# A helical minibinder for a Legionella mobilisation domain protein

Target, a bacterial mobilisation domain-containing protein from Legionella (possibly a single domain): MIKTKSMRIRLTEEEWSGADSASISLFGRPNKSRLMRKLLRDYIGMGPDLTDEEMTAFREAIRQLTGMARNLNQITARMNSDNKQNSPLSPEYIKRLSSLVREVNEQLKGYVSHTVNRYQEVVNHGKRS

Starting binder, 83 residues: MTEEEVDKMFDTVEKATLEELEKLEKAYDEAVKKSGKPNKLMKRLIKLLFEIMKEGGESEEKKLAVKIIKTLMFTVMMMELFA

Modelled complex:
């Protein structure tokens, strides 16, 4: 999305320095504009504004987590077949781990969709993988 | 982030000692106090990690579970940085 509007704000010296410090802590470099956009987007519920590099990293993480979910399903299948290679993990442990993989993956997908923000995409159909 | 970069981070986290993981949990709790936004996903992940690390043995399934947990912890921390 192309940014076409701007605004100016005046800050005290303490606010100016604090914004630099906060942006360094959050982004690894000073960037007050990015900080203000993040705070605004958080307040109005639009979600994070990822760079192209961050978007690529998050899409890759989604792919890796999806593959890990398949591996957990394979572990469950081996536990059921029990042919001399028993898992030391309980089925309840694997279920808890699978739930977390899905929950994290859903949040990650939400971050990606909020960043592709031409129409303020809303997952209003409840479709989550 | 590339598949190779994810694998490097996973290898780094996999080699962490229990002492280093405890320090990570403490640092995370302090960061949550400052932000005021506790993340219950991280607490659940740390608990699962401690539970599996206390079990003896080095089965293939344990190694995979540890790898998944550490990757999830890293992903949650990255989401906290960018959210």
């Amino acid at each position: 999305m192309i940014k076409t509007k701007s605004m100016r704000i005046r800050l005290t010296e303490e606010e100016w320095s604090g914004a630099d410090s906060a942006s360094i802590s959050l982004f690894g470099r000073p960037n007050k504009s990015r900080l203000m956009r993040k705070l605004l987007r958080d307040y109005i519920g639009m979600g994070p504004d990822l760079t192209d590099e961050e978007m690529t990293a998050f899409r890759e993480a989604i792919r890796q987590l999806t593959g890990m979910a398949r591996n957990l399903n394979q572990i469950t299948a081996r536990m059921n077949s029990d042919n001399k290679q028993n898992s030391p993990l309980s089925p309840e442990y694997i279920k808890r781990l699978s739930s977390l993989v899905r929950e994290v993956n859903e949040q990650l997908k939400g971050y990606v969709s909020h960043t592709v923000n031409r129409y303020q995409e809303v997952v209003n159909h409840g479709k989550r993988s | 982030m590339t598949e190779e970069e994810v694998d490097k981070m996973f290898d780094t986290v996999e080699k962490a000692t229990l002492e280093e993981l405890e320090k990570l949990e403490k640092a995370y709790d302090e960061a949550v106090k400052k932000s005021g936004k506790p993340n219950k996903l991280m607490k659940r992940l740390i608990k699962l990690l401690f539970e599996i690390m206390k079990e003896g043995g080095e089965s293939e399934e344990k190694k995979l579970a540890v790898k998944i947990i550490k990757t999830l912890m890293f992903t949650v921390m990255m989401m906290e940085l960018f959210a």

The site is largely helical and hydrophobic, with target Leu65, Met68, Leu97, Leu100 and Val104 flanked by the charged Arg78, Arg96 and Glu103. The binder covers it with helices 3 and 4. All structures and effects here are computed from models of the interface rather than measured.

Swaps always name binder residues. Each mutant is made from and compared with the reference, the best design so far.

## The ends of the interface

What does E55Q/F82L/A83N do?

Prediction: This mutant is a poorer predicted binder. In the reference, binder Phe82 rests against target Leu50, Glu54 and Phe58, while binder Glu55 and Ala83 only graze the site. The mutant cannot be placed reliably, so its contacts offer no explanation.

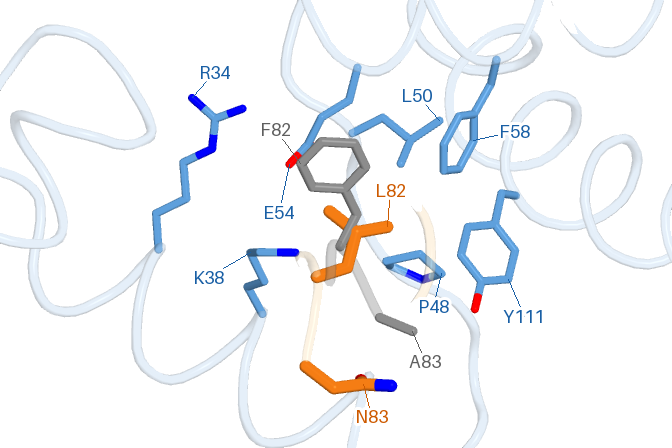
F82L/A83N near target Leu50, Phe58 and Tyr111, with old side chains gray, new ones orange and target residues blue. Dashes in these pictures mark polar contacts in a single prediction; only those that persist from model to model count as bonds in the text.

How does K47Q/I52Y/L64P fare?

Prediction: Predicted affinity decreases sharply. Binder Lys47 originally skims target Arg96, binder Ile52 meets target Leu89 and Tyr93, and binder Leu64 meets target Ile75. Proline lacks a backbone NH and may disrupt helix 4, though the mutant's pose is uncertain.

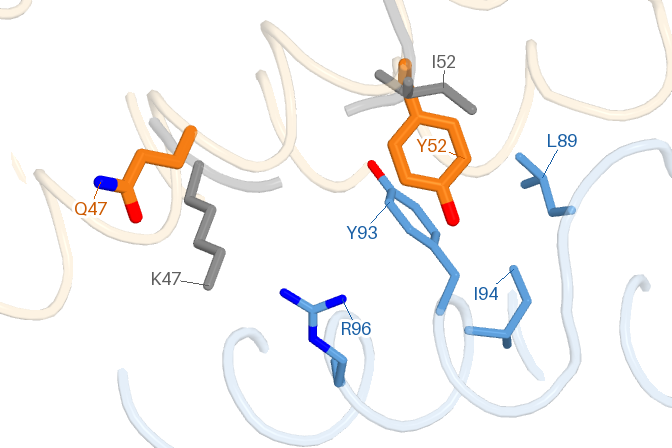
I52Y/K47Q overlaid on the reference pose, beside target Leu89, Tyr93 and Arg96.

What follows from E61A/A83L?

Prediction: The result is a much poorer predicted binder. Binder Glu61, early in helix 4, forms a salt bridge with target Arg78 that alanine cannot make. That loss is a plausible cause, but no dependable pose emerges, and the binder's terminal residue changes too.

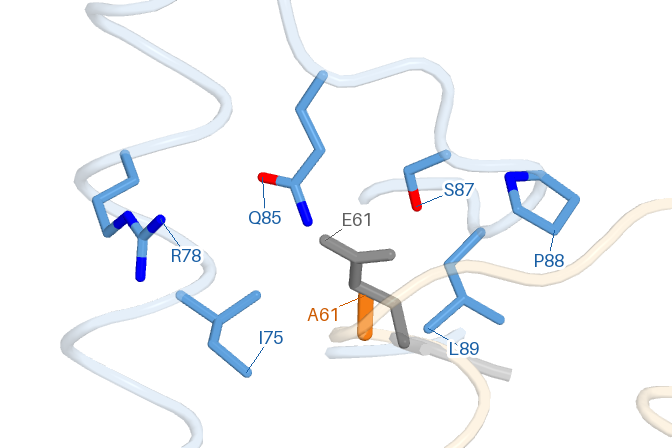
E61A beside target Ile75, Arg78 and Leu89.

## Around target Leu97

What happens with M1R/I69Y?

Prediction: Predicted affinity decreases greatly. Binder Met1 has no lasting target contact, whereas Ile69 in helix 4 lies against target Leu97. Tyrosine may be too large for that spot, although its actual placement is unresolved.

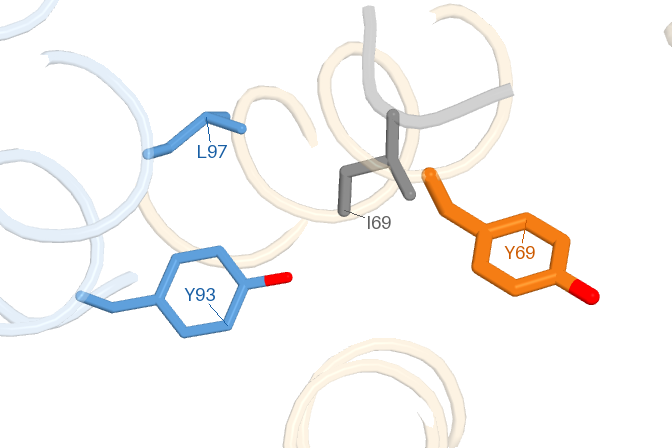
I69Y overlaid on the reference pose, near target Tyr93 and Leu97.

How does L48Y/L49V compare?

Prediction: It is a far poorer predicted binder. In helix 3, binder Leu48 nestles among target Tyr93, Arg96, Leu97 and Leu100, while binder Leu49 only brushes target Tyr93. A ring at position 48 could crowd this pocket, but there is no trustworthy model to confirm it.

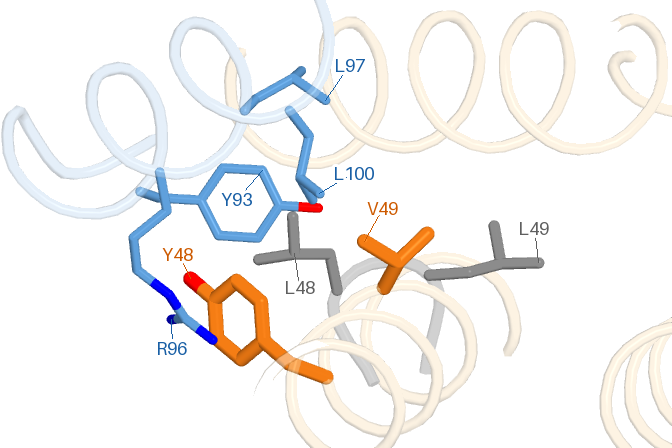
L48Y/L49V overlaid on the reference pose, among target Tyr93, Arg96, Leu97 and Leu100.

## Along helix 4

What is the effect of L64Y/F82A?

Prediction: Predicted affinity increases greatly. Binder Tyr64 keeps leucine's contact with target Ile75 and also reaches target Asn71, lying against it and forming a hydrogen bond. Tyrosine's ring and hydroxyl appear to suit this partly polar patch.

At the helix's far end, binder Ala82 retains target Phe58 but gives up target Leu50 and Glu54. Binder Val76 also loses touch with target Val104. Neither swap is tested alone, so the credit belongs to the pair, and this mutant becomes the reference.

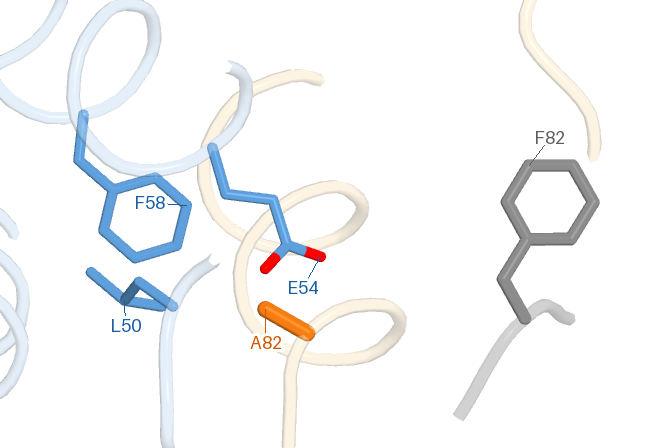
F82A, with the old binder overlaid on the new pose, beside target Leu50, Glu54 and Phe58.

What does L72F/M78L do?

Prediction: This is a much poorer predicted binder. Binder Leu72 sits among target Leu65, Leu100, Val101 and Val104, and binder Met78 lies on target Ala57 and Phe58. Both swaps stay hydrophobic, so shape may be the problem, though the new arrangement is uncertain.

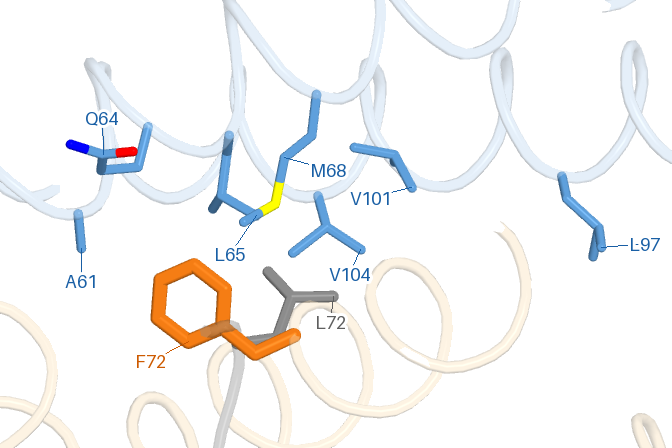
L72F among target Leu65, Met68, Val101 and Val104.

What comes of E55I/E61W/A83D?

Prediction: Predicted affinity decreases steeply. In the reference, binder Glu55 hydrogen-bonds to target Tyr93 and binder Glu61 pairs with target Arg78. Their hydrophobic replacements cannot keep those bonds, and binder Asp83 adds charge near target Tyr111. Any of these could matter, and no reliable pose separates them.

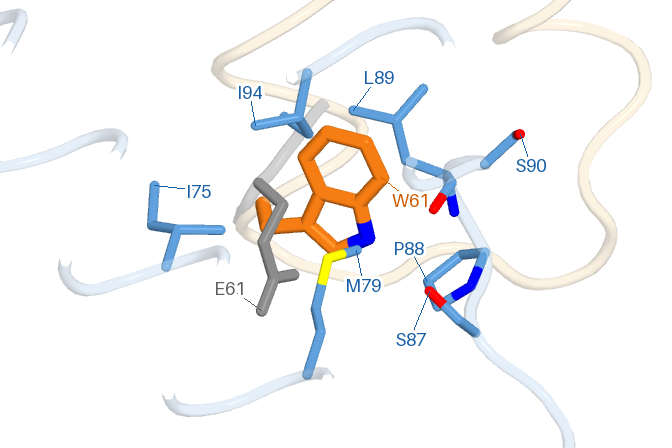
E61W overlaid on the reference pose, near target Ile75, Met79 and Leu89.

## Helix 3 and its neighbours

How does L41F/L45Y/M79Y fare?

Prediction: The mutant is a far poorer predicted binder. Binder Leu41 and Leu45 contact target Glu103 and Leu100 respectively, while binder Met79 fits among target Phe58, Gln107, Leu108 and Tyr111. Three added rings may overfill the interface, but the complex is not modelled with confidence.

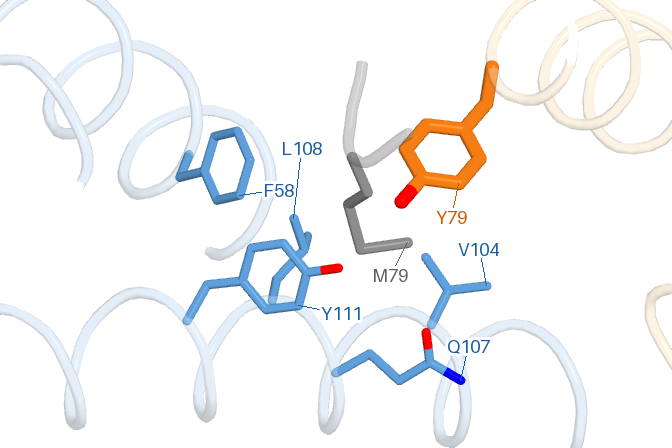
M79Y overlaid on the reference pose, among target Phe58, Gln107, Leu108 and Tyr111.

What happens with S35W/L48W/G56V?

Prediction: There is a large decrease in predicted affinity. Binder Ser35 and Gly56 have little or no target contact, but binder Leu48 lies against target Tyr93, Arg96 and Leu97. Crowding at position 48 would fit the earlier tyrosine result, although replacing a loop glycine could also strain the binder. The pose remains unsettled.

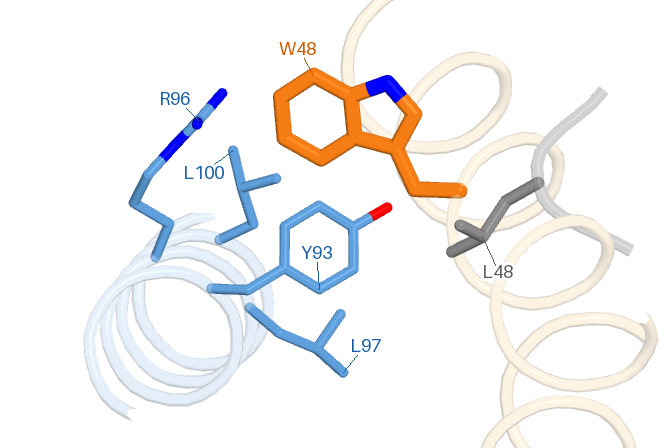
L48W beside target Tyr93, Arg96, Leu97 and Leu100.

## From target Arg78 to the hydrophobic centre

What does E61S/L72I/A82F change?

Prediction: It gives a much poorer predicted binder. The swaps remove the charge facing target Arg78, shift the branching beside target Val104 and restore the ring near target Phe58. Without a credible pose, their contributions cannot be untangled.

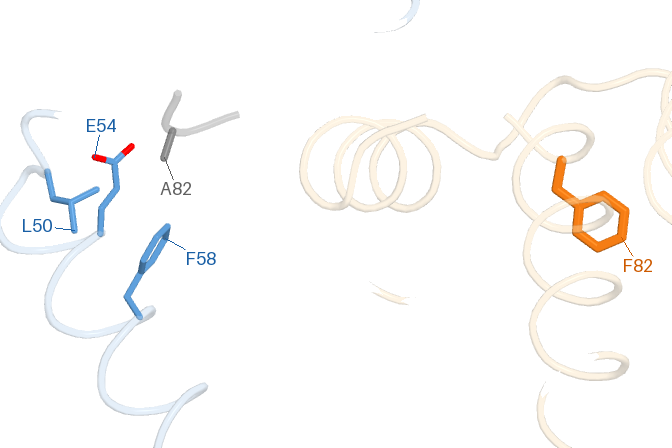
A82F overlaid on the reference pose, beside target Leu50, Glu54 and Phe58.

How does L72V/E80L compare?

Prediction: Predicted affinity decreases. Of leucine's partners, binder Val72 keeps only target Val104, and position 80 makes no stable contact before or after. Elsewhere, binder Thr75 loses target Val104 and binder Ala82 loses target Phe58, while binder Leu41, Glu61 and Val76 gain contacts. These mixed changes do not identify a cause.

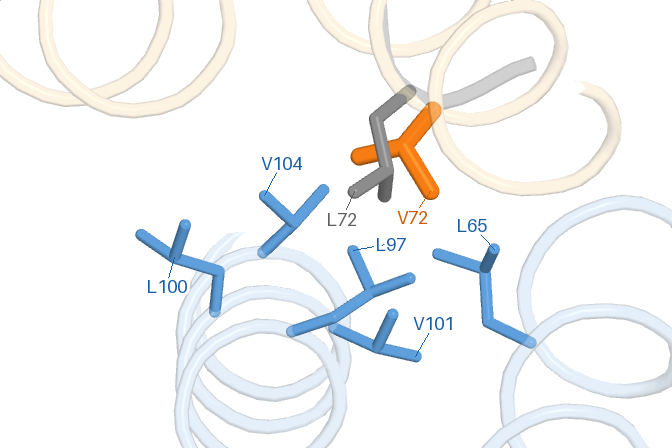
L72V among target Leu65, Leu100, Val101 and Val104.

What follows from P38V/E61D/I68T?

Prediction: This mutant is a better predicted binder. The shorter binder Asp61 preserves the salt bridge to target Arg78 and also rests on target Ile75. Binder Thr68 keeps target Met68 and Leu97 but loses target Leu72, and binder loop position 38 stays out of steady contact.

Binder Tyr64 now touches target Met68, and the backbone of binder Leu81 hydrogen-bonds to target Arg34. Smaller side chains may let helix 4 settle more snugly, though no swap is isolated. All three carry forward into the new reference.

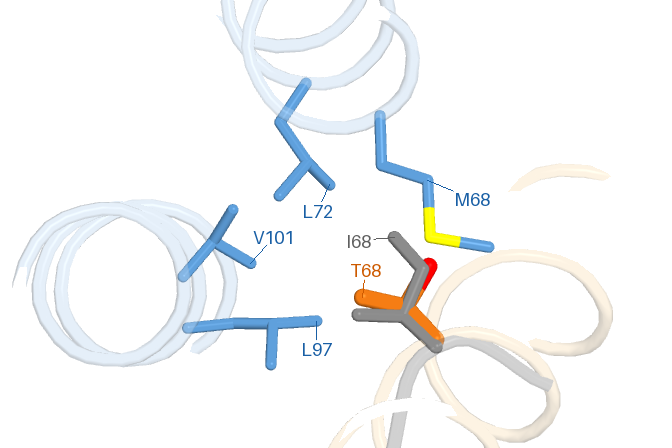
I68T beside target Met68, Leu72, Leu97 and Val101.

## Along target Leu100 to Tyr111

What is the effect of G57E/T75A?

Prediction: Predicted affinity is about unchanged, so the reference stays. Binder Ala75 keeps target Leu108 but loses target Val104, and binder loop position 57 still only grazes target Pro88. Contacts gained by binder Glu55, Lys67 and Thr71 may offset those lost by binder Ile69 and Leu81.

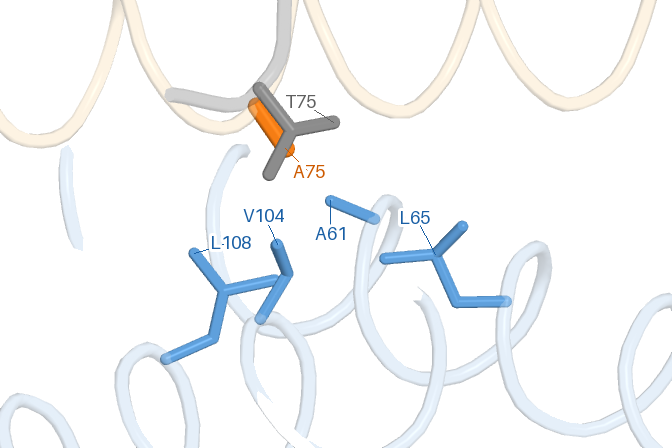
T75A near target Leu65, Val104 and Leu108.

What comes of L45M/M79D/A82S?

Prediction: Predicted affinity decreases sharply. Binder Leu45 normally meets target Leu100, while binder Met79 and Ala82 share target Phe58. Burying aspartate's charge in methionine's largely hydrophobic niche is probably costly, but the other swaps and an uncertain pose leave this unproven.

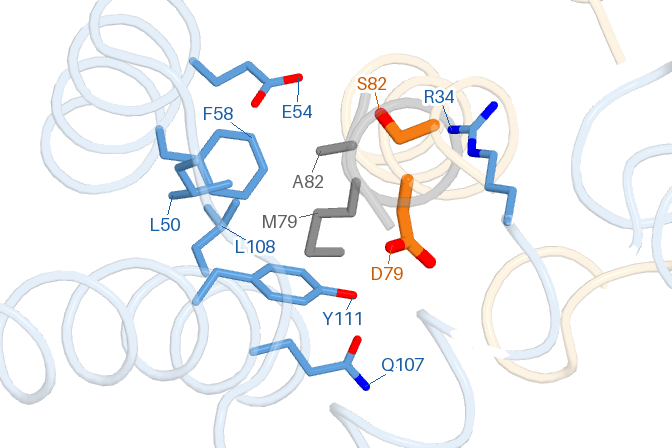
M79D/A82S overlaid on the reference pose, near target Phe58, Leu108 and Tyr111.

How does L41M/L48W/T75I fare?

Prediction: It is a far poorer predicted binder. In the reference, binder Leu41 meets target Glu103, and binder Thr75 meets target Val104 and Leu108. The mutant has no convincing placement, but a ring again replaces binder Leu48, consistent with limited room beside target Tyr93 and Leu97.

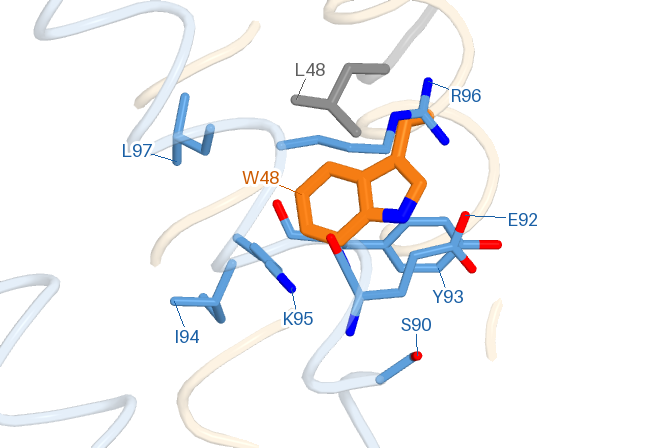
L48W overlaid on the reference pose, beside target Tyr93, Arg96 and Leu97.

What does T17S/L72A/L81A do?

Prediction: The mutant is a comparable predicted binder, and the reference is kept. Binder Ala72 only skims target Leu65 and Val104, binder position 81 loses its backbone bond to target Arg34, and position 17 still has no steady contact. New contacts from binder Leu41, Glu55 and Lys67 may compensate. Since alanine is tolerated here, lost bulk alone is unlikely to explain L72V/E80L.

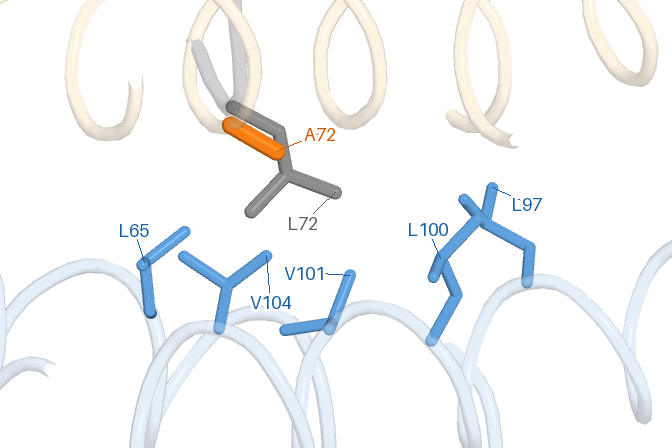
L72A among target Leu65, Leu100, Val101 and Val104.

## The whole interface

The best design overall carries P38V/E61D/L64Y/I68T/F82A. It is a far better predicted binder than the start, and its interface is modelled with confidence.

Final sequence: MTEEEVDKMFDTVEKATLEELEKLEKAYDEAVKKSGKVNKLMKRLIKLLFEIMKEGGESEDKKYAVKTIKTLMFTVMMMELAA

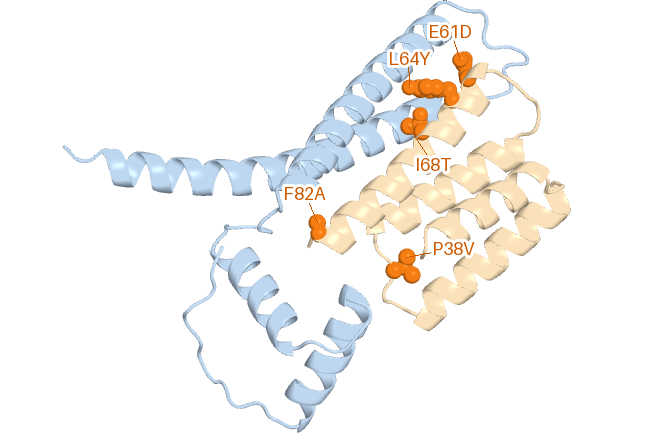
The final complex, with the target pale blue, the binder pale orange and side chains that differ from the start as orange spheres.

The predictions favor a hydrophobic face of moderately sized side chains: binder Leu48, Ile52 and Ile69 around target Tyr93 and Leu97, and binder Met78 and Met79 on target Phe58. Binder Leu72 fills the centre, although alanine is tolerated there and at position 75 in the combinations tried.

Around that face, they favor matched polar groups: an acid at binder position 61 for target Arg78, and tyrosine at 64 for target Asn71, alongside threonine at 68 and alanine at 82. Binder Arg44 and Glu51 form salt bridges to target Glu103 and Arg96, but neither is varied.

The predictions disfavor mutants that put aromatic rings at binder positions 48, 69, 72 or 79, remove the acid at 61, place a charge at 79 or introduce proline into helix 4. Because every mutant combines swaps, these preferences for individual positions remain inferences.